User: The target is a polyketide cyclase/dehydrase/lipid transport protein from Streptosporangiales, possibly a single domain of it.

Target sequence: MHQVRTENHISASPEQVWKILCDFDAYGEWNPLVPRMRGTAVVGSRLTLPTAMWPGGRVFMPMRAIVEEATAPRRLAWRTTLLARGVGSSVHDFVLSPDAERGGTHLLHRETVTGAIAPMMWSMLRRFEPVFEQLNQALKRRAEGSA

Starting 64-residue minibinder: EKKELKELLKQFKKFQKMYKEAYKKAKDPKKKRKAYLAYIVVKSMYNWTKKELEEEIKKEEAKQ

A model of the two together, with the target as the first chain:
């Protein structure tokens, strides 16, 4: 199993953060990792997203995903499958929990690659941790600005 | 984009070779099939990248 795992604190409620995460039409306004996504935040829904091959790159491979979980305001997850799960699978998720110590929201933001081509997928994904952090900061700014 | 596409071709070719060798070496039928399918997926990503590079070269030639 290979995973990028990032966390931060957002001074806004889990419900406010959730609303931003599920508004896929607005991703182009703030999201540096997923510049555009088509679909709805409903379990089983098909998503279409251009996926960058390098951090800050201009080459995007069109990818499709299925929403695997959309449990408001706790977890949003989507899965990309390449041919079959045993061959290649990537799960991207956001986990929101109340931050008992500071108030607001604790964000856990991950992407996990598995399957036969996971070494190839990881060789590319492992470079994206700084962009995941940029997403987390942009989400924080947007949520705190509307709180 | 042309430089990025060339780097992607190198990466996909490397992994394409790796999975082809894994297919040749595998003795367990399930592992052998999985390695073959991995090779096919990586080959299709290589082919997509090659097509994108050809299109980018065409765009540059049309501007001249």
């Amino acid at each position: 199993m290979h995973q990028v795992r990032t966390e931060n604190h957002i001074s806004a409620s889990p419900e406010q953060v959730w609303k931003i995460l599920c508004d896929f039409d607005a991703y182009g306004e703030w999201n540096p990792l997923v510049p555009r996504m088509r679909g709805t935040a409903v379990v089983g829904s098909r998503l279409t997203l251009p996926t960058a091959m390098w951090p800050g790159g201009r080459v995007f491979m069109p990818m499709r995903a299925i929403v695997e979980e959309a449990t408001a305001p706790r977890r949003l997850a989507w899965r990309t499958t390449l041919l079959a799960r045993g061959v290649g699978s990537s799960v991207h998720d956001f986990v929101l929990s109340p931050d008992a110590e500071r108030g607001g929201t604790h964000l856990l933001h991950r992407e996990t690659v598995t399957g036969a081509i996971a070494p190839m997928m990881w060789s590319m994904l492992r470079r994206f941790e700084p962009v995941f952090e940029q997403l987390n900061q942009a989400l924080k700014r947007r949520a705190e600005g509307s709180a | 984009e042309k430089k990025e596409l060339k780097e992607l071709l190198k990466q996909f070719k490397k992994f394409q070779k790796m999975y082809k060798e894994a297919y040749k070496k595998a003795k367990d039928p399930k592992k052998k099939r999985k390695a073959y399918l991995a090779y096919i997926v990586v080959k299709s990503m290589y082919n997509w990248t090659k097509k994108e590079l050809e299109e980018e070269i065409k765009k540059e030639e049309a501007k001249q």

Where does the binder sit?

Expert: Its two helices cover a largely hydrophobic patch that includes target Met53, Trp54, Met61, Leu82, Leu83, Ile117, Met120 and Met124. All structures and binding effects here are computed predictions, not measurements. Each design is compared with the parent sequence, meaning the best one so far.

User: How should K34L with W48F rank against the starting sequence?

Expert: Above it in predicted binding, so this becomes the parent sequence. In helix 2, binder Leu34 keeps target Gly86 and trades Ala116 for Val87. Binder Phe48 meets target Met53 and Met61, whereas tryptophan lies along Val59 to Pro62. Binder Glu4 also gains a salt bridge to target Arg127. Neither mutation can be credited alone.

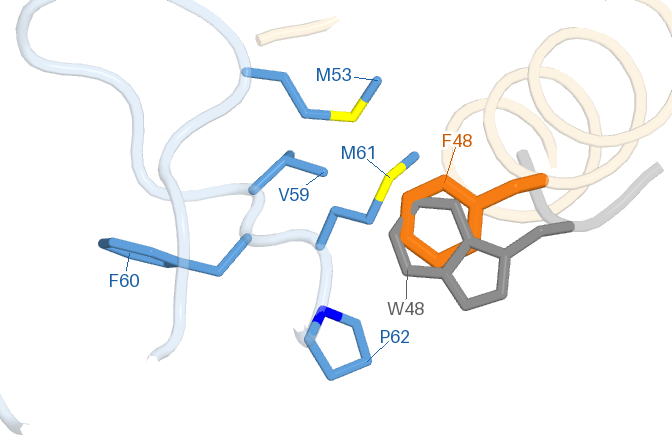
W48F by target Met53 and Met61, with the old side chain gray, the new one orange and target residues blue. Each close-up shows one of several predicted models, with close polar atoms joined by dashes; only those that persist from model to model count as bonds in the text.

User: Does E4M with Y19F leave binding unchanged?

Expert: Yes, predicted binding is about the same, and the parent sequence stays. In helix 1, binder Met4 keeps target Trp54 but loses Arg127, which pairs with binder Glu7 instead, perhaps compensating. Binder Phe19 still touches target Ala116 and Ile117, without tyrosine's hydrogen bond to the Ala116 backbone.

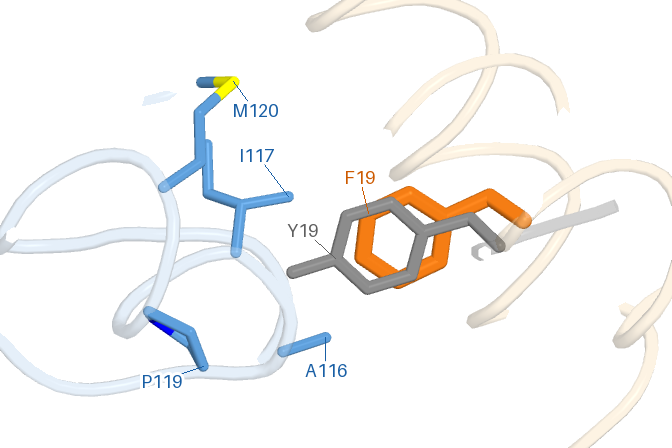
Y19F by target Ala116 and Ile117.

User: Is it true that E1D would leave binding unaffected?

Expert: No, binding is expected to drop sharply. Glu1, at the binder's N-terminus, rests on target Trp54 and forms a salt bridge with Arg58. Aspartate holds no stable contact, probably because the same charge on a shorter chain cannot reach.

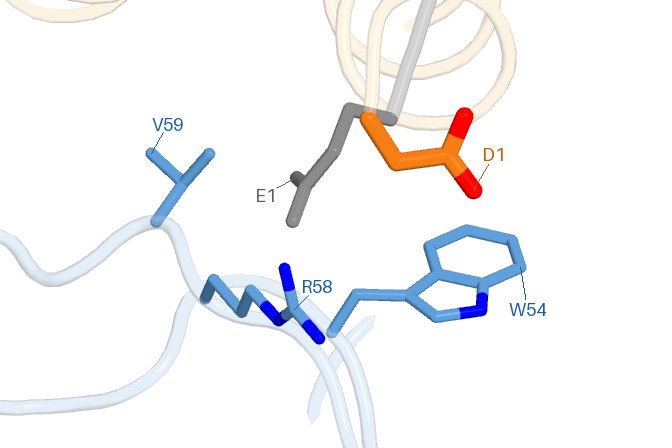
E1D by target Trp54 and Arg58.

User: Is Y19R with E52D a gain, a loss or neutral?

Expert: A large predicted loss. Binder Arg19 gives up tyrosine's hold on target Ala116 and Ile117. In helix 2, binder residue 52 leaves target Val59 for salt bridges with Arg46 and Arg64, and the binder shifts. The new charge pairs apparently fail to make up for what is lost.

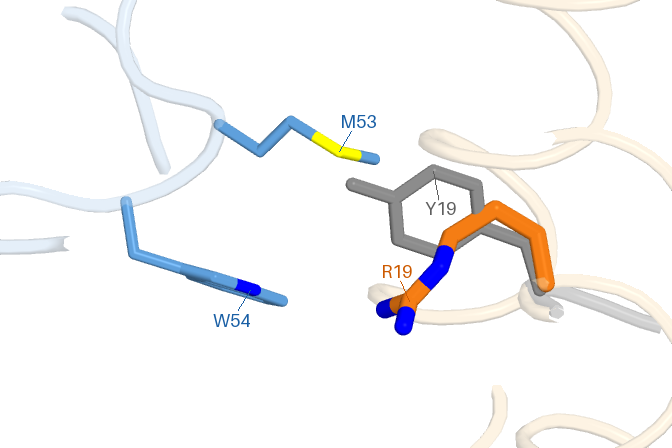
Y19R by target Met53 and Trp54, with the old binder laid onto the new pose.

User: Does E4Q with V41M raise affinity?

Expert: No, computed affinity is about level, so neither mutation is kept. Binder Gln4 stays on target Trp54 and replaces the Arg127 salt bridge with a hydrogen bond. In helix 2, binder Met41 adds target Val87 to valine's Leu82, Leu83 and Ile117, with no evident net benefit.

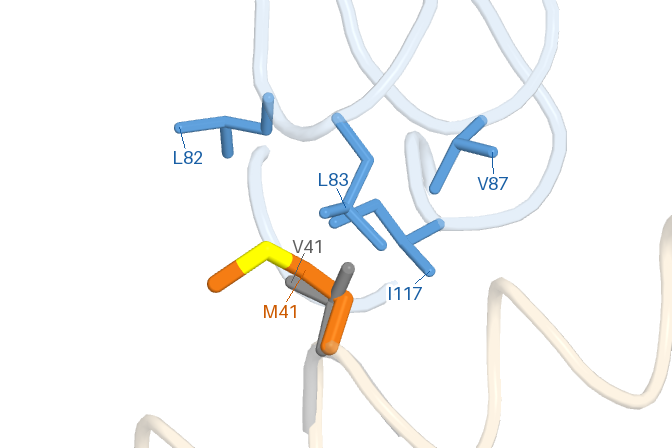
V41M by target Leu82, Leu83, Val87 and Ile117.

User: Where should E1R rank against the parent sequence?

Expert: Far below it, by prediction. Binder Arg1 touches target Arg58 and hydrogen-bonds to its backbone, but leaves Trp54, and like charges cannot form a salt bridge. Binder Glu4 also loses its bridge to target Arg127, which may add to the cost.

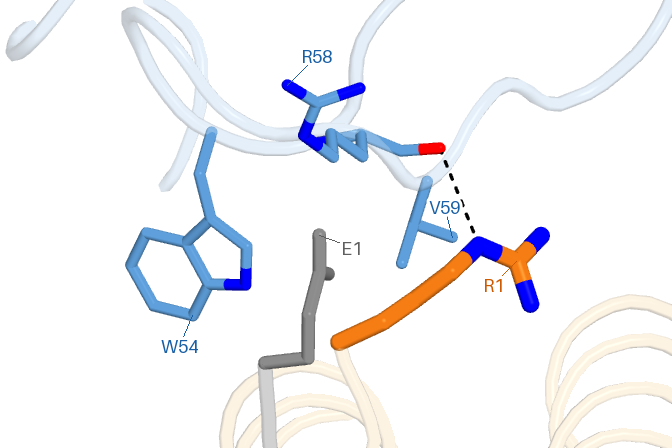
E1R by target Trp54 and Arg58.

User: Does Y19R with L37I leave binding unchanged?

Expert: No, modelled binding goes down. Binder Arg19 keeps target Ile117 but loses Ala116 and its hydrogen bond. In helix 2, binder Ile37 touches target Leu83 and Val87 just as leucine does. The missing aromatic ring is the likelier cause, though the pair cannot establish that.

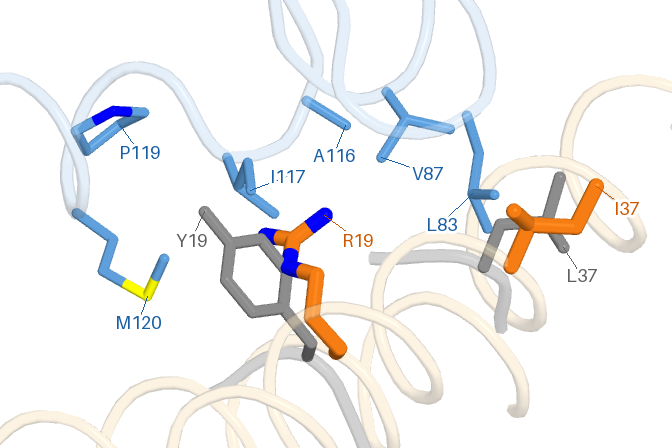
Y19R and L37I by target Leu83, Val87, Ala116 and Ile117.

User: Is it true that E1L with E4F would leave binding unaffected?

Expert: No, a steep fall is predicted. Binder Leu1 keeps target Trp54, while binder Phe4 leaves it and lies against target Arg127. Neither side chain is charged, so the salt bridges to target Arg58 and Arg127 vanish, which plausibly explains the fall.

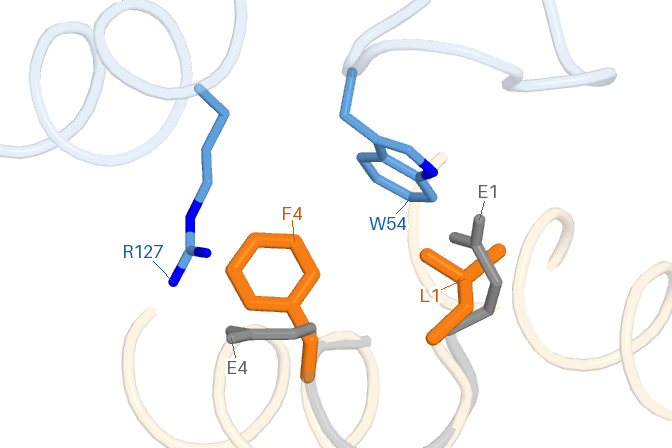
E1L and E4F by target Trp54 and Arg127, with the old binder laid onto the new pose.

User: Label F48L as gain, loss or neutral.

Expert: Loss, and a large one in the predictions. Binder Phe48 sits against target Met53 and Met61, whereas leucine finds no lasting partner and the binder docks differently. Methionines pack well against aromatic rings, and the smaller leucine may be unable to fill that space.

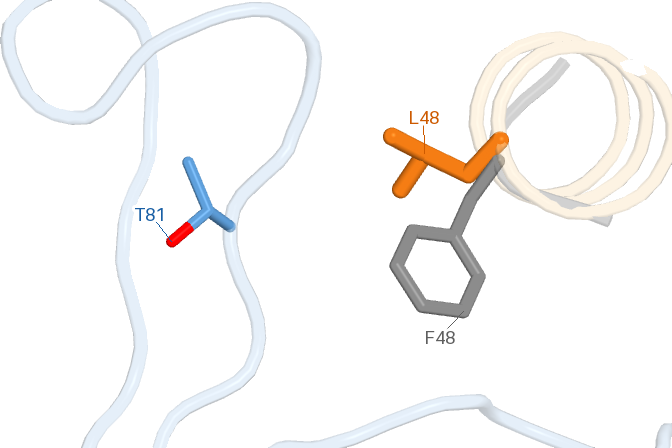
F48L by target Thr81, with the old binder laid onto the new pose.

User: Is E1N a gain-of-affinity mutation?

Expert: No, it greatly reduces predicted affinity. Binder Asn1 holds neither target Trp54 nor Arg58, presumably lacking both glutamate's reach and its charge. Binder Glu4 also loses its pairing with target Arg127.

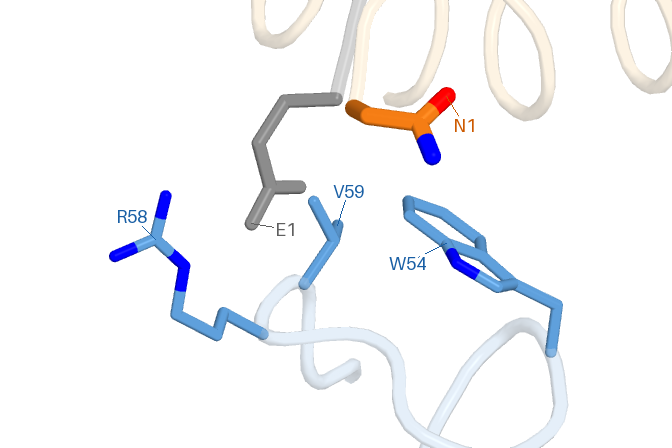
E1N by target Trp54 and Arg58.

User: How should F12Y rank against the parent sequence?

Expert: Below it in computed binding. Binder Phe12, in helix 1, nestles among target Met53, Met120 and Met124. Tyrosine instead meets target Met61 and Pro62, hydrogen-bonding to the Pro62 backbone, with the binder placed differently. The methionine cluster probably offers a hydroxyl no good partner.

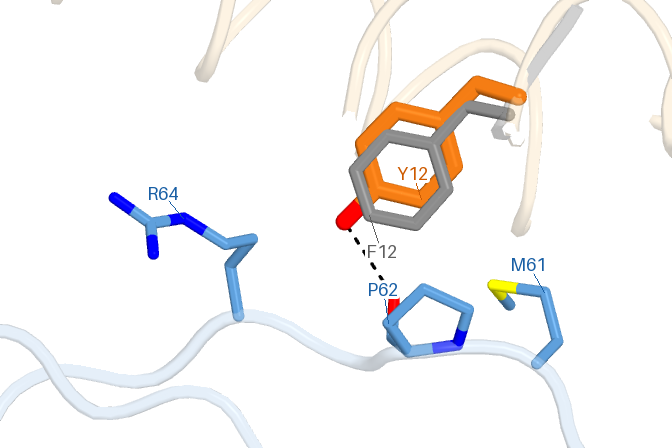
F12Y by target Met61 and Pro62, with the old binder laid onto the new pose.

User: Does E1P with F15Y leave binding unchanged?

Expert: No, it is expected to weaken. Binder Pro1 only grazes target Trp54 and has no bridge to Arg58. In helix 1, binder Tyr15 keeps target Pro119 and Met120 but loses Ser123. The earlier designs cast suspicion on replacing binder Glu1, though either mutation could contribute.

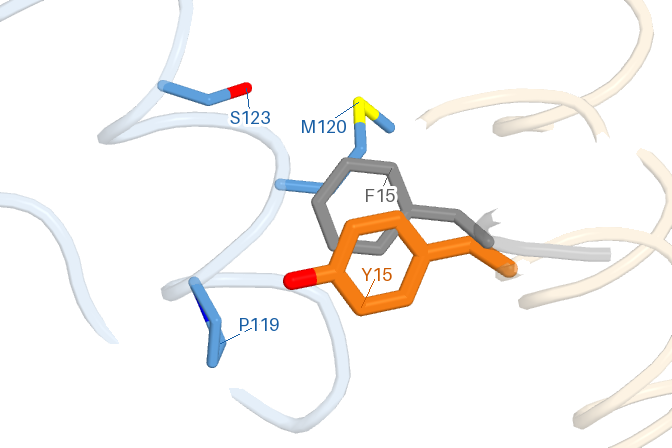
F15Y by target Pro119, Met120 and Ser123.

User: Is it true that L8E with L34F would leave binding unaffected?

Expert: No, predicted binding drops heavily. In the parent sequence, binder Leu8 in helix 1 touches target Met53 and Trp54, and binder Leu34 touches target Gly86 and Val87. This design cannot be placed reliably, so there are no new contacts to explain the result. Burying a charge at binder position 8 is one possible cause.

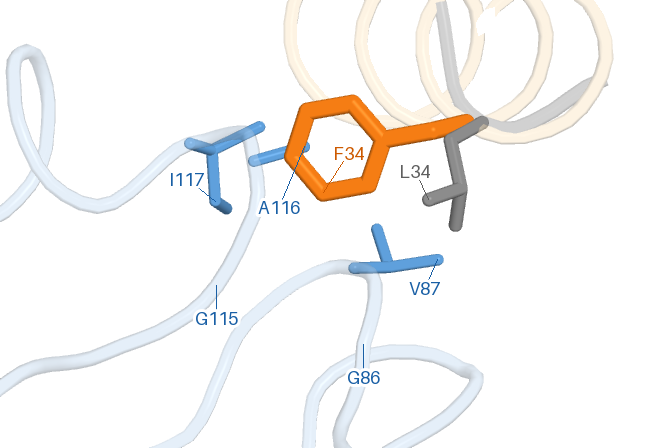
L34F by target Gly86, Val87 and Ala116, with the variant laid onto the earlier design's pose.

User: Is M45F a gain, a loss or neutral?

Expert: A predicted gain, and this design becomes the parent sequence. In helix 2, binder Phe45 keeps methionine's contacts with target Met61, Met120 and Met124, and also reaches Leu82. The broad, rigid ring likely fills this hydrophobic hollow more completely.

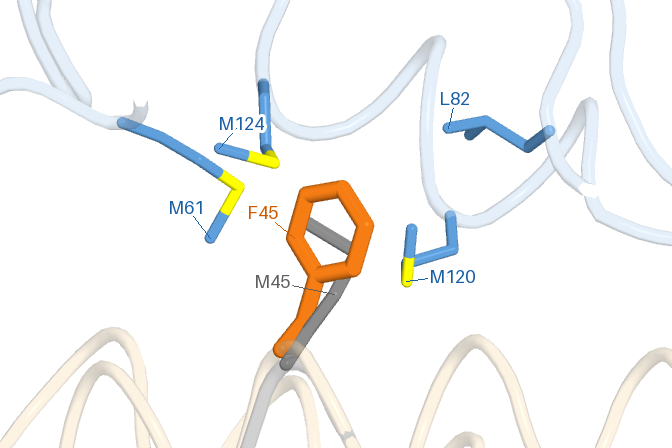
M45F by target Met61, Leu82, Met120 and Met124.

User: Does Q11M with F15Y raise affinity?

Expert: No, modelled affinity is essentially unchanged, and the parent sequence stays. In helix 1, binder Met11 reaches target Ser123 and Met124, where glutamine has no regular partner. Binder Tyr15 keeps target Pro119 and Met120 and hydrogen-bonds to Ser123. Binder Glu1 loses a hydrogen bond to the target Arg58 backbone, possibly offsetting these additions.

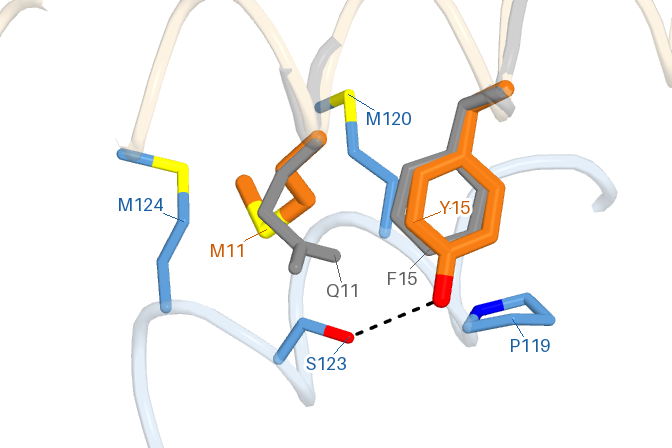
Q11M and F15Y by target Pro119, Met120, Ser123 and Met124.

User: Where should Y19F with F45N rank?

Expert: Far below the parent sequence in predicted binding. The binder sits differently: its Asn45 leaves the hydrophobic hollow for target Met63 and Arg64, and its residue 19 moves from target Ala116 and Ile117 to Met53 and Met61. Since Y19F is tolerated alongside E4M, the small, polar asparagine is the likelier cause.

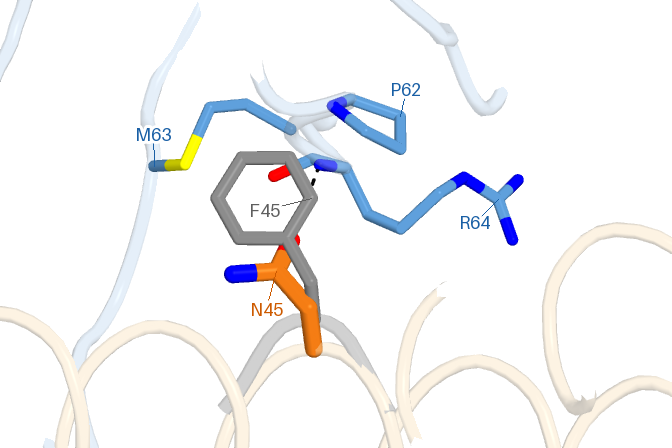
F45N by target Pro62, Met63 and Arg64, with the old binder laid onto the new pose.

User: Does I40L leave binding unchanged?

Expert: Yes, it is predicted to be about the same, and the mutation is not kept. At this position in binder helix 2, neither isoleucine nor leucine consistently touches the target.

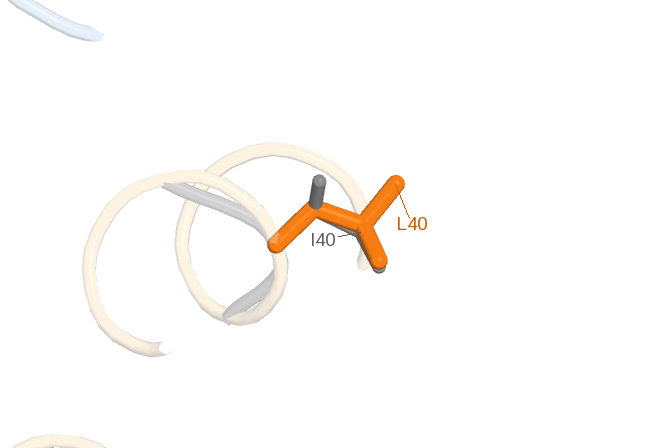
I40L, with no target residue close enough to be drawn.

User: Which design is best overall?

Expert: The one carrying K34L, M45F and W48F, which is predicted to bind far better than the start, with a confidently modelled interface.

Final sequence: EKKELKELLKQFKKFQKMYKEAYKKAKDPKKKRLAYLAYIVVKSFYNFTKKELEEEIKKEEAKQ

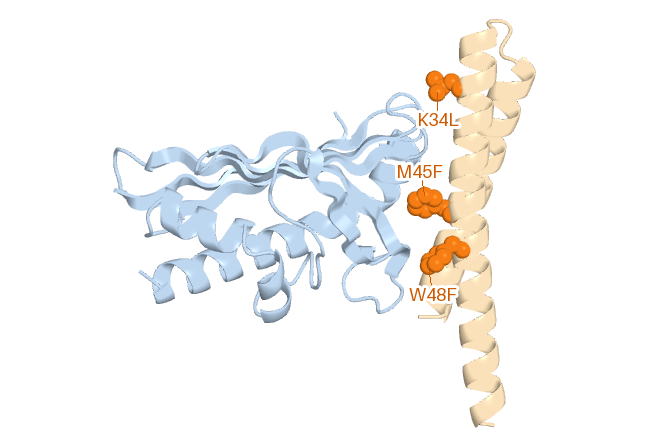
The final complex, with the target pale blue, the binder pale orange and side chains that differ from the start as orange spheres.

User: What does this target want from a binder?

Expert: The predictions favor phenylalanines at binder positions 12, 45 and 48, against the target's methionine-rich center. They also favor glutamate at position 1, with the length and charge to pair with target Arg58.

Around that core, binder position 19 seems to want an aromatic ring near target Ala116 and Ile117. Binder Leu5, Leu8, Leu34, Leu37, Val41 and Val42 supply further hydrophobic packing. Paired mutations suggest some freedom in the binder: methionine or glutamine at 4, methionine at 11 or 41, and tyrosine in place of Phe15.

The predictions argue against replacing binder Glu1, adding a hydroxyl at 12, or shrinking 48 to leucine. Less certainly, because these changes only appear in pairs, they also disfavor glutamate at 8, arginine at 19 and asparagine at 45.